Changes to an antibody Fv against a VRR-NUC domain-containing protein

The target is a VRR-NUC domain-containing protein: MREAVVENKLRNATKQRGGIALKFTSPGLAGVPDRLIILPGEKYAFVEVKRPGGKTRPIQKIRHQQLRNLGCKVYILDHPDNITDILNEIQAV

The starting binder, with heavy (H:) and light (L:) chains each numbered sequentially: VH: QVQLVQSGAEVKKPGASVKVSCKASGYTSTYLYFHWVRQAPGQGLEWMGYIDLEDGETKYHQNFKDRVTMTRDTSISTAYMELSRLRSDDTAVYYCARTNRALYLLREFDYWGQGTTVTVSS VL: DIVMSQSPSSLSASVGDRVTITCKSSQSLYNSNNKINYLAWYQQKPGKSPKLLIYWASRLYSGVPDRFSGSGSGTDFTLTISSLQPEDFATYYCQQSLSTWTFGQGTKLEIK

Folding the sequences together gives this model.
């Protein structure tokens, strides 16, 4: 299963909840998560999408921790089975 | 559905080692911690440590640090716990449990294995 | 380690009773970055593995009956069963997950 399949399923599930899954980039700053998920009620999180079995690169681990230290939610999504739980967690916290 | 299935019961003599396996089945990712928790007869739950399925990073509770080794095989979603220099007070049920790291705010154990009884007797 | 103390060690109650179990930690379990109290409750029946009931101090885990509830923050936490059922006979454990993982000693709930 390719990363794009996982991305498409995330985008569709986000839309079904009335949200939007934006592509997130930061030119000049490596390792930022590749998706910003916004759900109704000002609920948002960063999501790093990986193909199944994909690994987190060292620069991504650093960047994810920086964002978490600032209070942002940062998730890793490598399998569609986690999508519902991730979106539920975004809305709950 | 996610299941954690552990290896079968073991009987060991003092001074021996035991290696217990825990296999995750169902739709799982590699972003898991496998925790090991033991429970002596009539006693409470004792956390022993974890291993990260993805990169193999371990953290051991101080009480087991010198005797426990945790390993994993990412390709079969399996974790192993080996406890050496067994004593009679190591007789317990050994559970594996998981933390789903994809849900990094959830640090609790949402799935548990069925437990593996280890009996240490002379 | 963060020490977890449960009270009482055991109790007996009748079906339909409201039951309260307390848990105290030696340090605050509150993380100011994400505003979560890292306190969980587990149920364990004899011969079975534990099951997650409550996480983040007050959030009900999926499939858990709504007669279970959790409350508290910082160092003081409570598990409540609003109307005790026969299947609730079990031992209950609190657990902190802020810094490593530590369990309380357990509370054995017996049905009269």
């Amino acid at each position: 299963m390719r990363e794009a399949v996982v991305e498409n399923k995330l985008r569709n599930a986000t839309k079904q909840r009335g949200g939007i899954a934006l592509k997130f980039t930061s030119p000049g700053l490596a390792g930022v998560p590749d998706r910003l998920i916004i759900l109704p009620g000002e609920k948002y999180a960063f999501v790093e999408v990986k193909r199944p079995g994909g690994k987190t690169r060292p620069i991504q681990k650093i960047r994810h921790q920086q964002l978490r230290n600032l209070g942002c939610k940062v998730y890793i999504l490598d399998h569609p089975d986690n999508i519902t739980d991730i979106l539920n967690e975004i809305q709950a916290v | 559905q996610v299941q954690l299935v552990q290896s079968g019961a073991e009987v060991k003599k003092p001074g021996a080692s035991v290696k217990v396996s825990c296999k995750a089945s169902g739709y799982t990712s590699t972003y898991l911690y496998f925790h090991w928790v033991r429970q002596a007869p009539g006693q409470g739950l004792e956390w022993m440590g974890y291993i990260d399925l993805e990169d193999g990073e371990t953290k051991y509770h101080q009480n087991f640090k010198d005797r426990v080794t945790m390993t994993r095989d990412t390709s079969i979603s399996t974790a192993y716990m080996e406890l050496s220099r067994l004593r009679s007070d190591d007789t317990a049920v050994y559970y594996c449990a998981r933390t789903n790291r994809a849900l990094y705010l959830l640090r609790e154990f949402d799935y548990w294995g069925q437990g593996t009884t280890v009996t240490v007797s002379s | 380690d963060i020490v977890m103390s449960q009270s009482p060690s055991s109790l007996s109650a009748s079906v339909g009773d409201r039951v309260t179990i307390t848990c105290k930690s030696s340090q605050s379990l509150y993380n100011s970055n994400n505003k979560i109290n890292y306190l969980a409750w587990y149920q364990q029946k004899p011969g079975k593995s534990p099951k997650l009931l409550i996480y983040w101090a007050s959030r009900l885990y999926s499939g858990v009956p709504d007669r279970f509830s959790g409350s508290g923050s910082g160092t003081d936490f409570t598990l409540t069963i609003s109307s005790l059922q026969p299947e609730d006979f079990a031992t209950y454990y609190c657990q902190q997950s802020l810094s490593t993982w530590t369990f309380g000693q357990g509370t054995k709930l017996e049905i009269k």

Nothing here is measured; all structures and binding effects are computational predictions.

If I introduce H:L105I in CDR-H3, does binding go down?

Prediction: Yes, it drops. The leucine rests against target K73, while the isoleucine variant cannot be placed reliably on the target. Branching nearer the backbone may disturb the loop. The starting design remains the current lead.

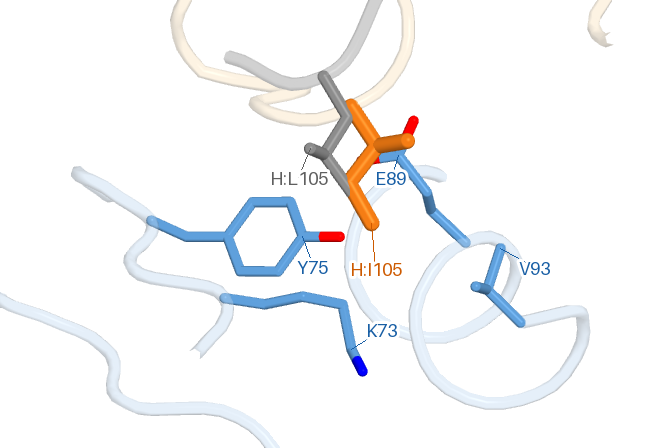
H:L105I with target K73, Y75, E89 and V93, showing the old side chain in gray, the new one in orange and target residues in blue. In every panel, a dashed line is a polar contact in that particular model; the text follows the consensus of the predictions, so the two can differ.

Is complex formation favoured or disfavoured by H:A102S in CDR-H3?

Prediction: Favoured. Alanine only grazes target Y75, I76, N82 and I86, whereas serine hydrogen-bonds to the backbone of I76. Its hydroxyl probably anchors the loop while adding little bulk. This variant becomes the current lead.

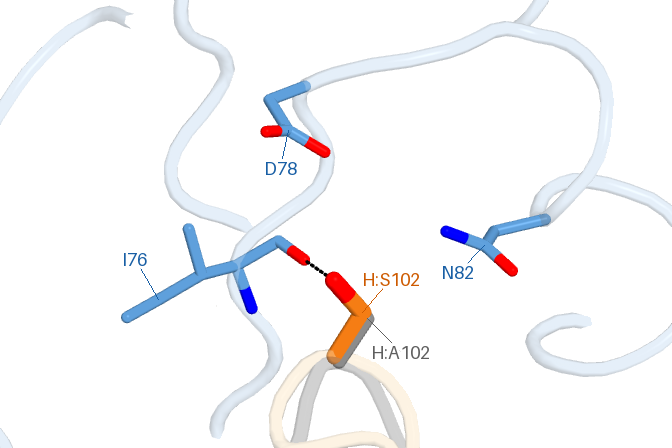
H:A102S with target I76, D78 and N82.

Does the H:S29M/H:Y31W/H:Y104F variant bind better or worse than the current lead?

Prediction: Far worse, and it is dropped. In the lead's CDR-H1, H:S29 hydrogen-bonds to target D78, and H:Y31 to target G54 and T56. In CDR-H3, H:Y104 lies against target R68 and K73 to Y75. The variant has no dependable binding geometry. Every change removes a hydroxyl, but none can be blamed individually.

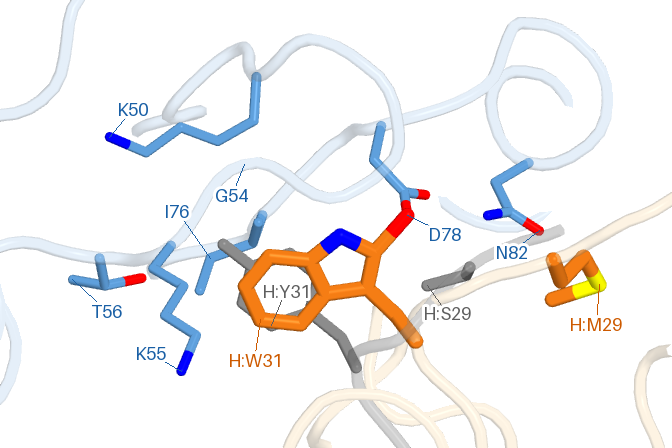
H:S29M and H:Y31W with target G54, T56, I76 and D78.

Does H:L106R in CDR-H3 affect how the binder binds the target?

Prediction: It seems to: binding improves greatly. Leucine hardly reaches target E89, but arginine lies against it and forms a salt bridge. A long, positive side chain appears well matched to this acidic helix residue. The change joins H:A102S in the current lead.

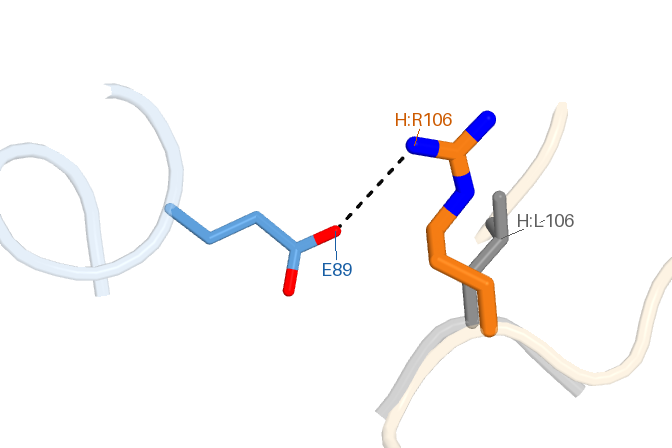
H:L106R with target E89.

If I introduce H:L103G in CDR-H3, does binding go down?

Prediction: Yes, it drops sharply. Leucine nestles among target Y75, D85, I86 and E89, while glycine only brushes Y75. Neighbouring H:Y104 also loses its contact with target Y75 and its hydrogen bond to the target V74 backbone. Leucine, which stays, probably both fills this surface and steadies the loop.

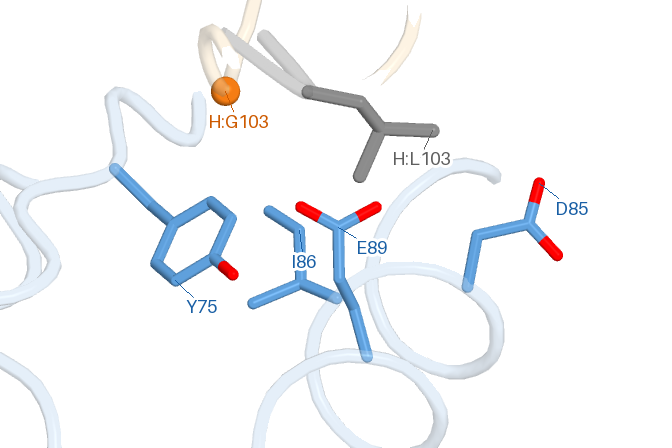
H:L103G with target Y75, D85, I86 and E89.

Is complex formation favoured or disfavoured by H:L103H?

Prediction: Strongly disfavoured. Histidine keeps contact with target D85 and I86 but gives up Y75 and E89, and H:Y104 again loses its bond to target V74. A flat, polar ring seems a poor substitute for leucine's hydrophobic shape, so the lead is unchanged.

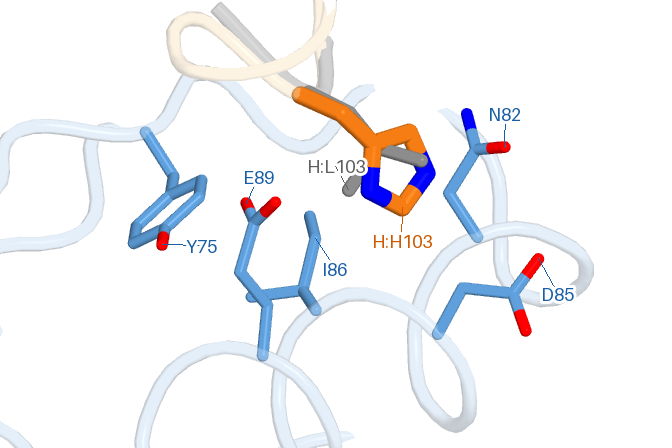
H:L103H with target Y75, D85, I86 and E89.

Suppose I am considering the H:S29Y variant. Does it bind better or worse than the current lead?

Prediction: Neither, it is about the same. Serine's hydrogen bond to target D78 disappears, and tyrosine finds no lasting partner. Meanwhile H:E54 trades a backbone hydrogen bond to target K55 for a bond to target T56. The serine bond may be worth little, or the shift may compensate. The change is not kept.

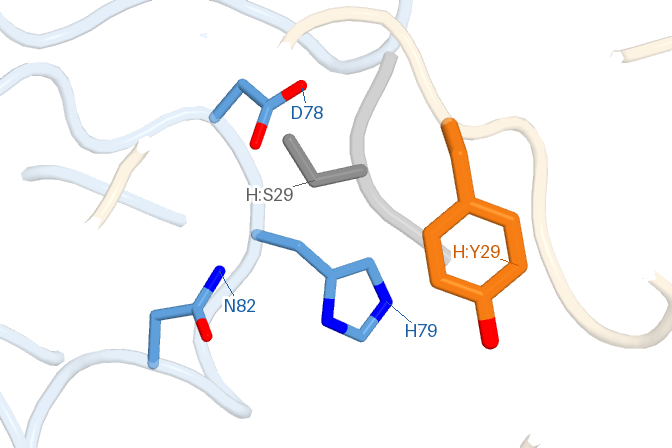
H:S29Y with target D78, H79 and N82.

Does H:E54W in CDR-H2 affect binding?

Prediction: It seems to: binding weakens greatly. In the current lead, glutamate forms a salt bridge with target K61, lies along target K55 and bonds to K55 through its own backbone. Tryptophan leans on target G54 and K55 but makes neither polar link. A bulky, neutral ring probably suits this lysine-rich patch poorly, even though a like-charge approach between H:R72 and target K55 also disappears. Glutamate stays.

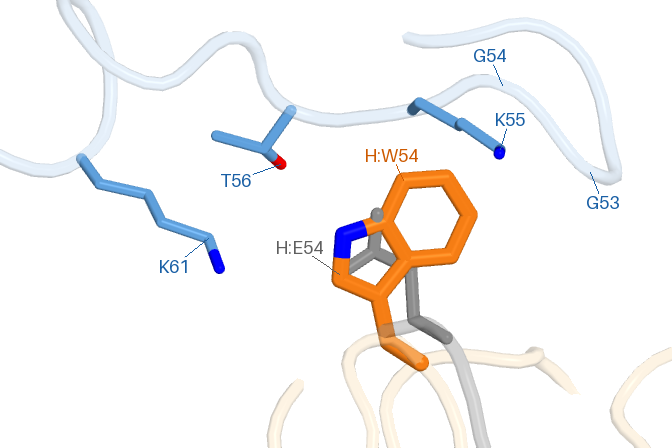
H:E54W with target G54, K55, T56 and K61.

If I introduce H:S29G, does binding go down?

Prediction: No, it holds about steady. Glycine gives up the hydrogen bond to target D78 and only skims D78 and H79. Together with the tyrosine result, this suggests that the serine bond contributes little. The lead is unchanged.

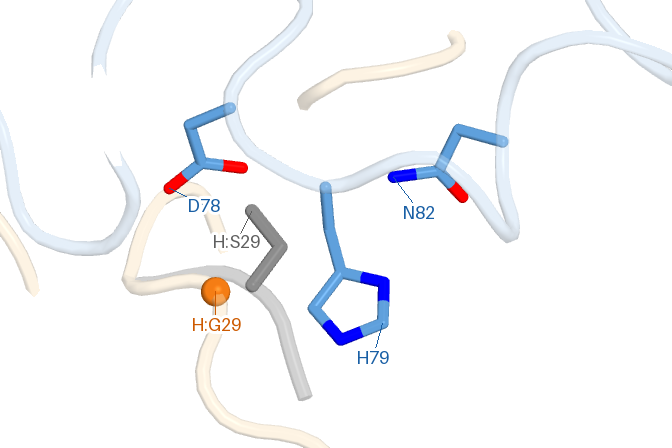
H:S29G with target D78, H79 and N82.

Is complex formation favoured or disfavoured by L:N34W in CDR-L1?

Prediction: Neither; formation is essentially unaffected. Asparagine scarcely meets target V93, whereas tryptophan settles against target G71, C72 and K73. The contacts do not explain why this added packing brings no benefit, and the change is left out.

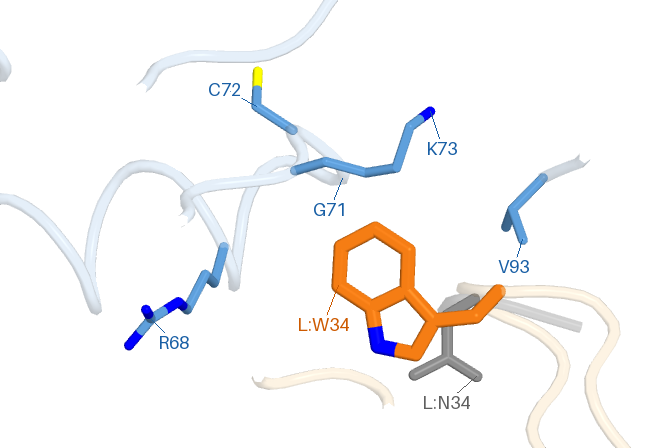
L:N34W with target G71, C72, K73 and V93.

Would the H:D55Y variant, altered in CDR-H2, bind better or worse than the current lead?

Prediction: Worse; binding drops. Aspartate's salt bridge with target K61 gives way to tyrosine packing against target K55 and K61 and bonding to the T56 backbone. H:Y27, H:Y31 and H:E54 gain contacts, but H:L103 loses target E89 and H:Y104 loses its bond to target V74. The gains apparently do not repay the lost charge pair and loosened CDR-H3, so aspartate stays.

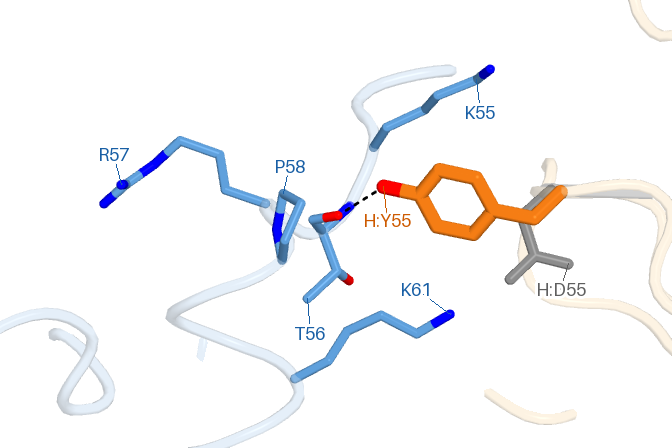
H:D55Y with target K55, T56 and K61.

Does L:N33S in CDR-L1 affect binding?

Prediction: It does not appear to. Asparagine makes only glancing contact with target N69, and serine makes none that persists. The position seems too peripheral for this swap to matter, and the lead stays as it is.

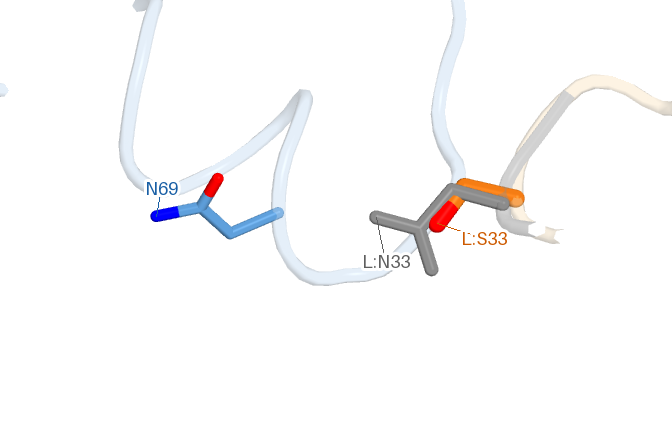
L:N33S with target N69.

If I introduce H:T30I/H:L53W/L:S32I, does binding go down?

Prediction: No, it goes up. In CDR-H1, H:I30 keeps the bond that threonine's backbone makes to target D78 and adds packing against target G53 and K55. H:53 in CDR-H2 and L:32 in CDR-L1 have no stable target contact before or after, and H:E54 loses its backbone bond to target K55. The new packing is a plausible cause, but no variant isolates it. All three changes enter the current lead.

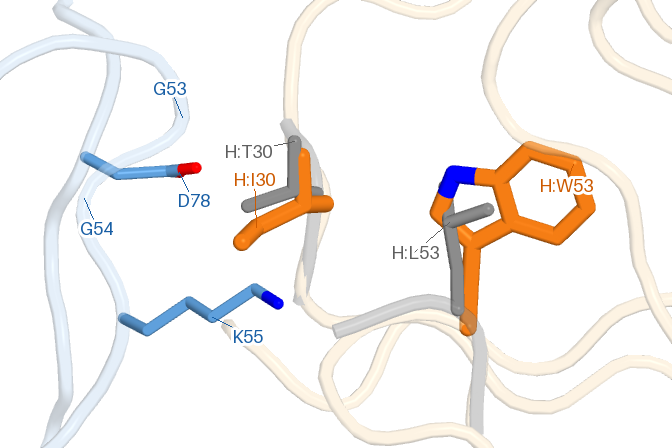
H:T30I and H:L53W with target G53, G54, K55 and D78.

Is complex formation favoured or disfavoured by H:Y31L in CDR-H1?

Prediction: Disfavoured. Leucine preserves the packing against target I76 and D78 but loses tyrosine's hydrogen bonds to target G54 and T56, and H:I30 slips off target K55. Hydrophobic contact alone seems insufficient here, so tyrosine is retained.

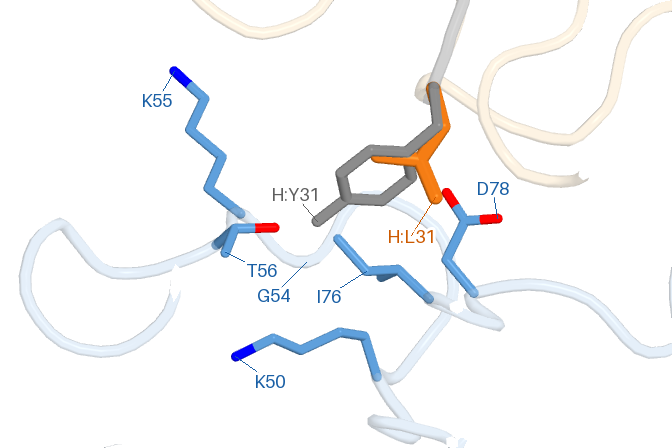
H:Y31L with target G54, K55, T56, I76 and D78.

Suppose I could order the H:E54D variant. Does it bind better or worse than the current lead?

Prediction: Worse; binding drops. In this lead, glutamate runs along target K55 and hydrogen-bonds to both the backbone and side chain of target T56. Aspartate makes only a bond from its own backbone to K55. The charge is the same, so shorter reach is the likely problem. The change is discarded.

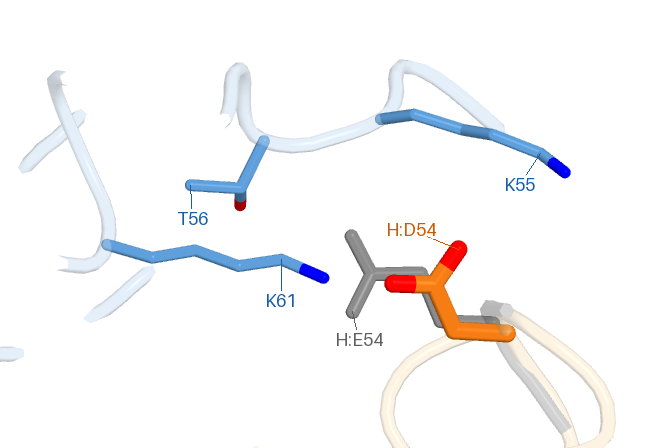
H:E54D with target K55, T56 and K61.

Does H:Y31K/H:E54H/L:W56K affect binding?

Prediction: It seems to: binding weakens greatly, and no trustworthy arrangement of the complex emerges. The changes replace both H:Y31 and H:E54, which bond to target T56, along with the CDR-L2 tryptophan that covers target E89 and V93. Added positive charge near target K55 may also hurt, but the effects cannot be separated. The lead is unchanged.

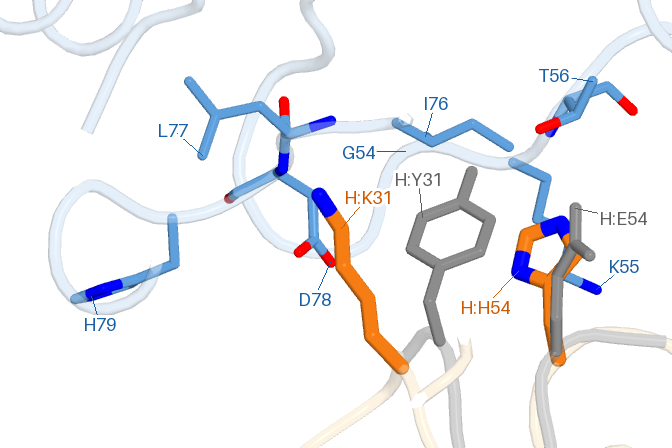
H:Y31K and H:E54H, laid onto the earlier design's pose, with target G54, K55, T56, I76 and D78.

The best design overall carries H:T30I/H:L53W/H:A102S/H:L106R/L:S32I. Its interface is modelled with confidence, and it is predicted to bind far better than the start.

Its sequence: VH: QVQLVQSGAEVKKPGASVKVSCKASGYTSIYLYFHWVRQAPGQGLEWMGYIDWEDGETKYHQNFKDRVTMTRDTSISTAYMELSRLRSDDTAVYYCARTNRSLYLRREFDYWGQGTTVTVSS VL: DIVMSQSPSSLSASVGDRVTITCKSSQSLYNINNKINYLAWYQQKPGKSPKLLIYWASRLYSGVPDRFSGSGSGTDFTLTISSLQPEDFATYYCQQSLSTWTFGQGTKLEIK

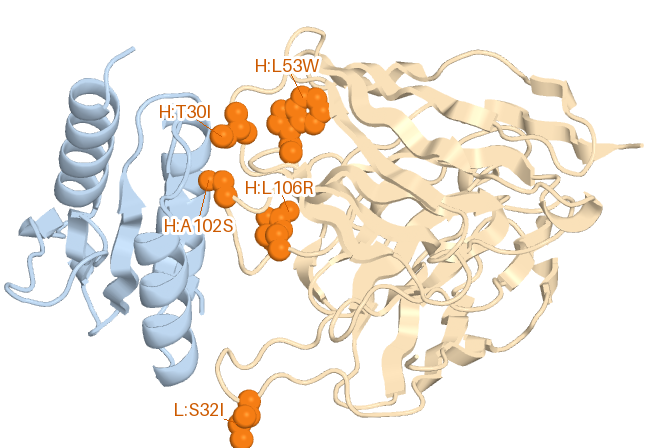
The whole final complex, with the target in pale blue, the binder in pale orange and side chains that differ from the start as orange spheres.

Against this target, the predictions favour a CDR-H3 that grips the strand around target I76 and the neighbouring acidic helix. That means a small hydrogen-bonding serine at H:102, a hydrophobic leucine at H:103 and a long, positive arginine at H:106 facing target E89. H:Y104 and L:W56 add aromatic packing, though neither is changed alone.

Around target G53 to K61, they favour side chains that reach specific polar partners: tyrosine at H:31, glutamate at H:54 and aspartate at H:55. Isoleucine at H:30 adds packing there, but its predicted benefit is seen only alongside H:L53W/L:S32I. H:29, L:33 and L:34 tolerate the single changes tried.

The predictions argue against glycine or histidine at H:103, isoleucine at H:105, leucine at H:31, a shorter acid at H:54, and aromatic rings in place of the acids at H:54 and H:55. Extra packing does not guarantee better predicted binding, especially when it costs a salt bridge.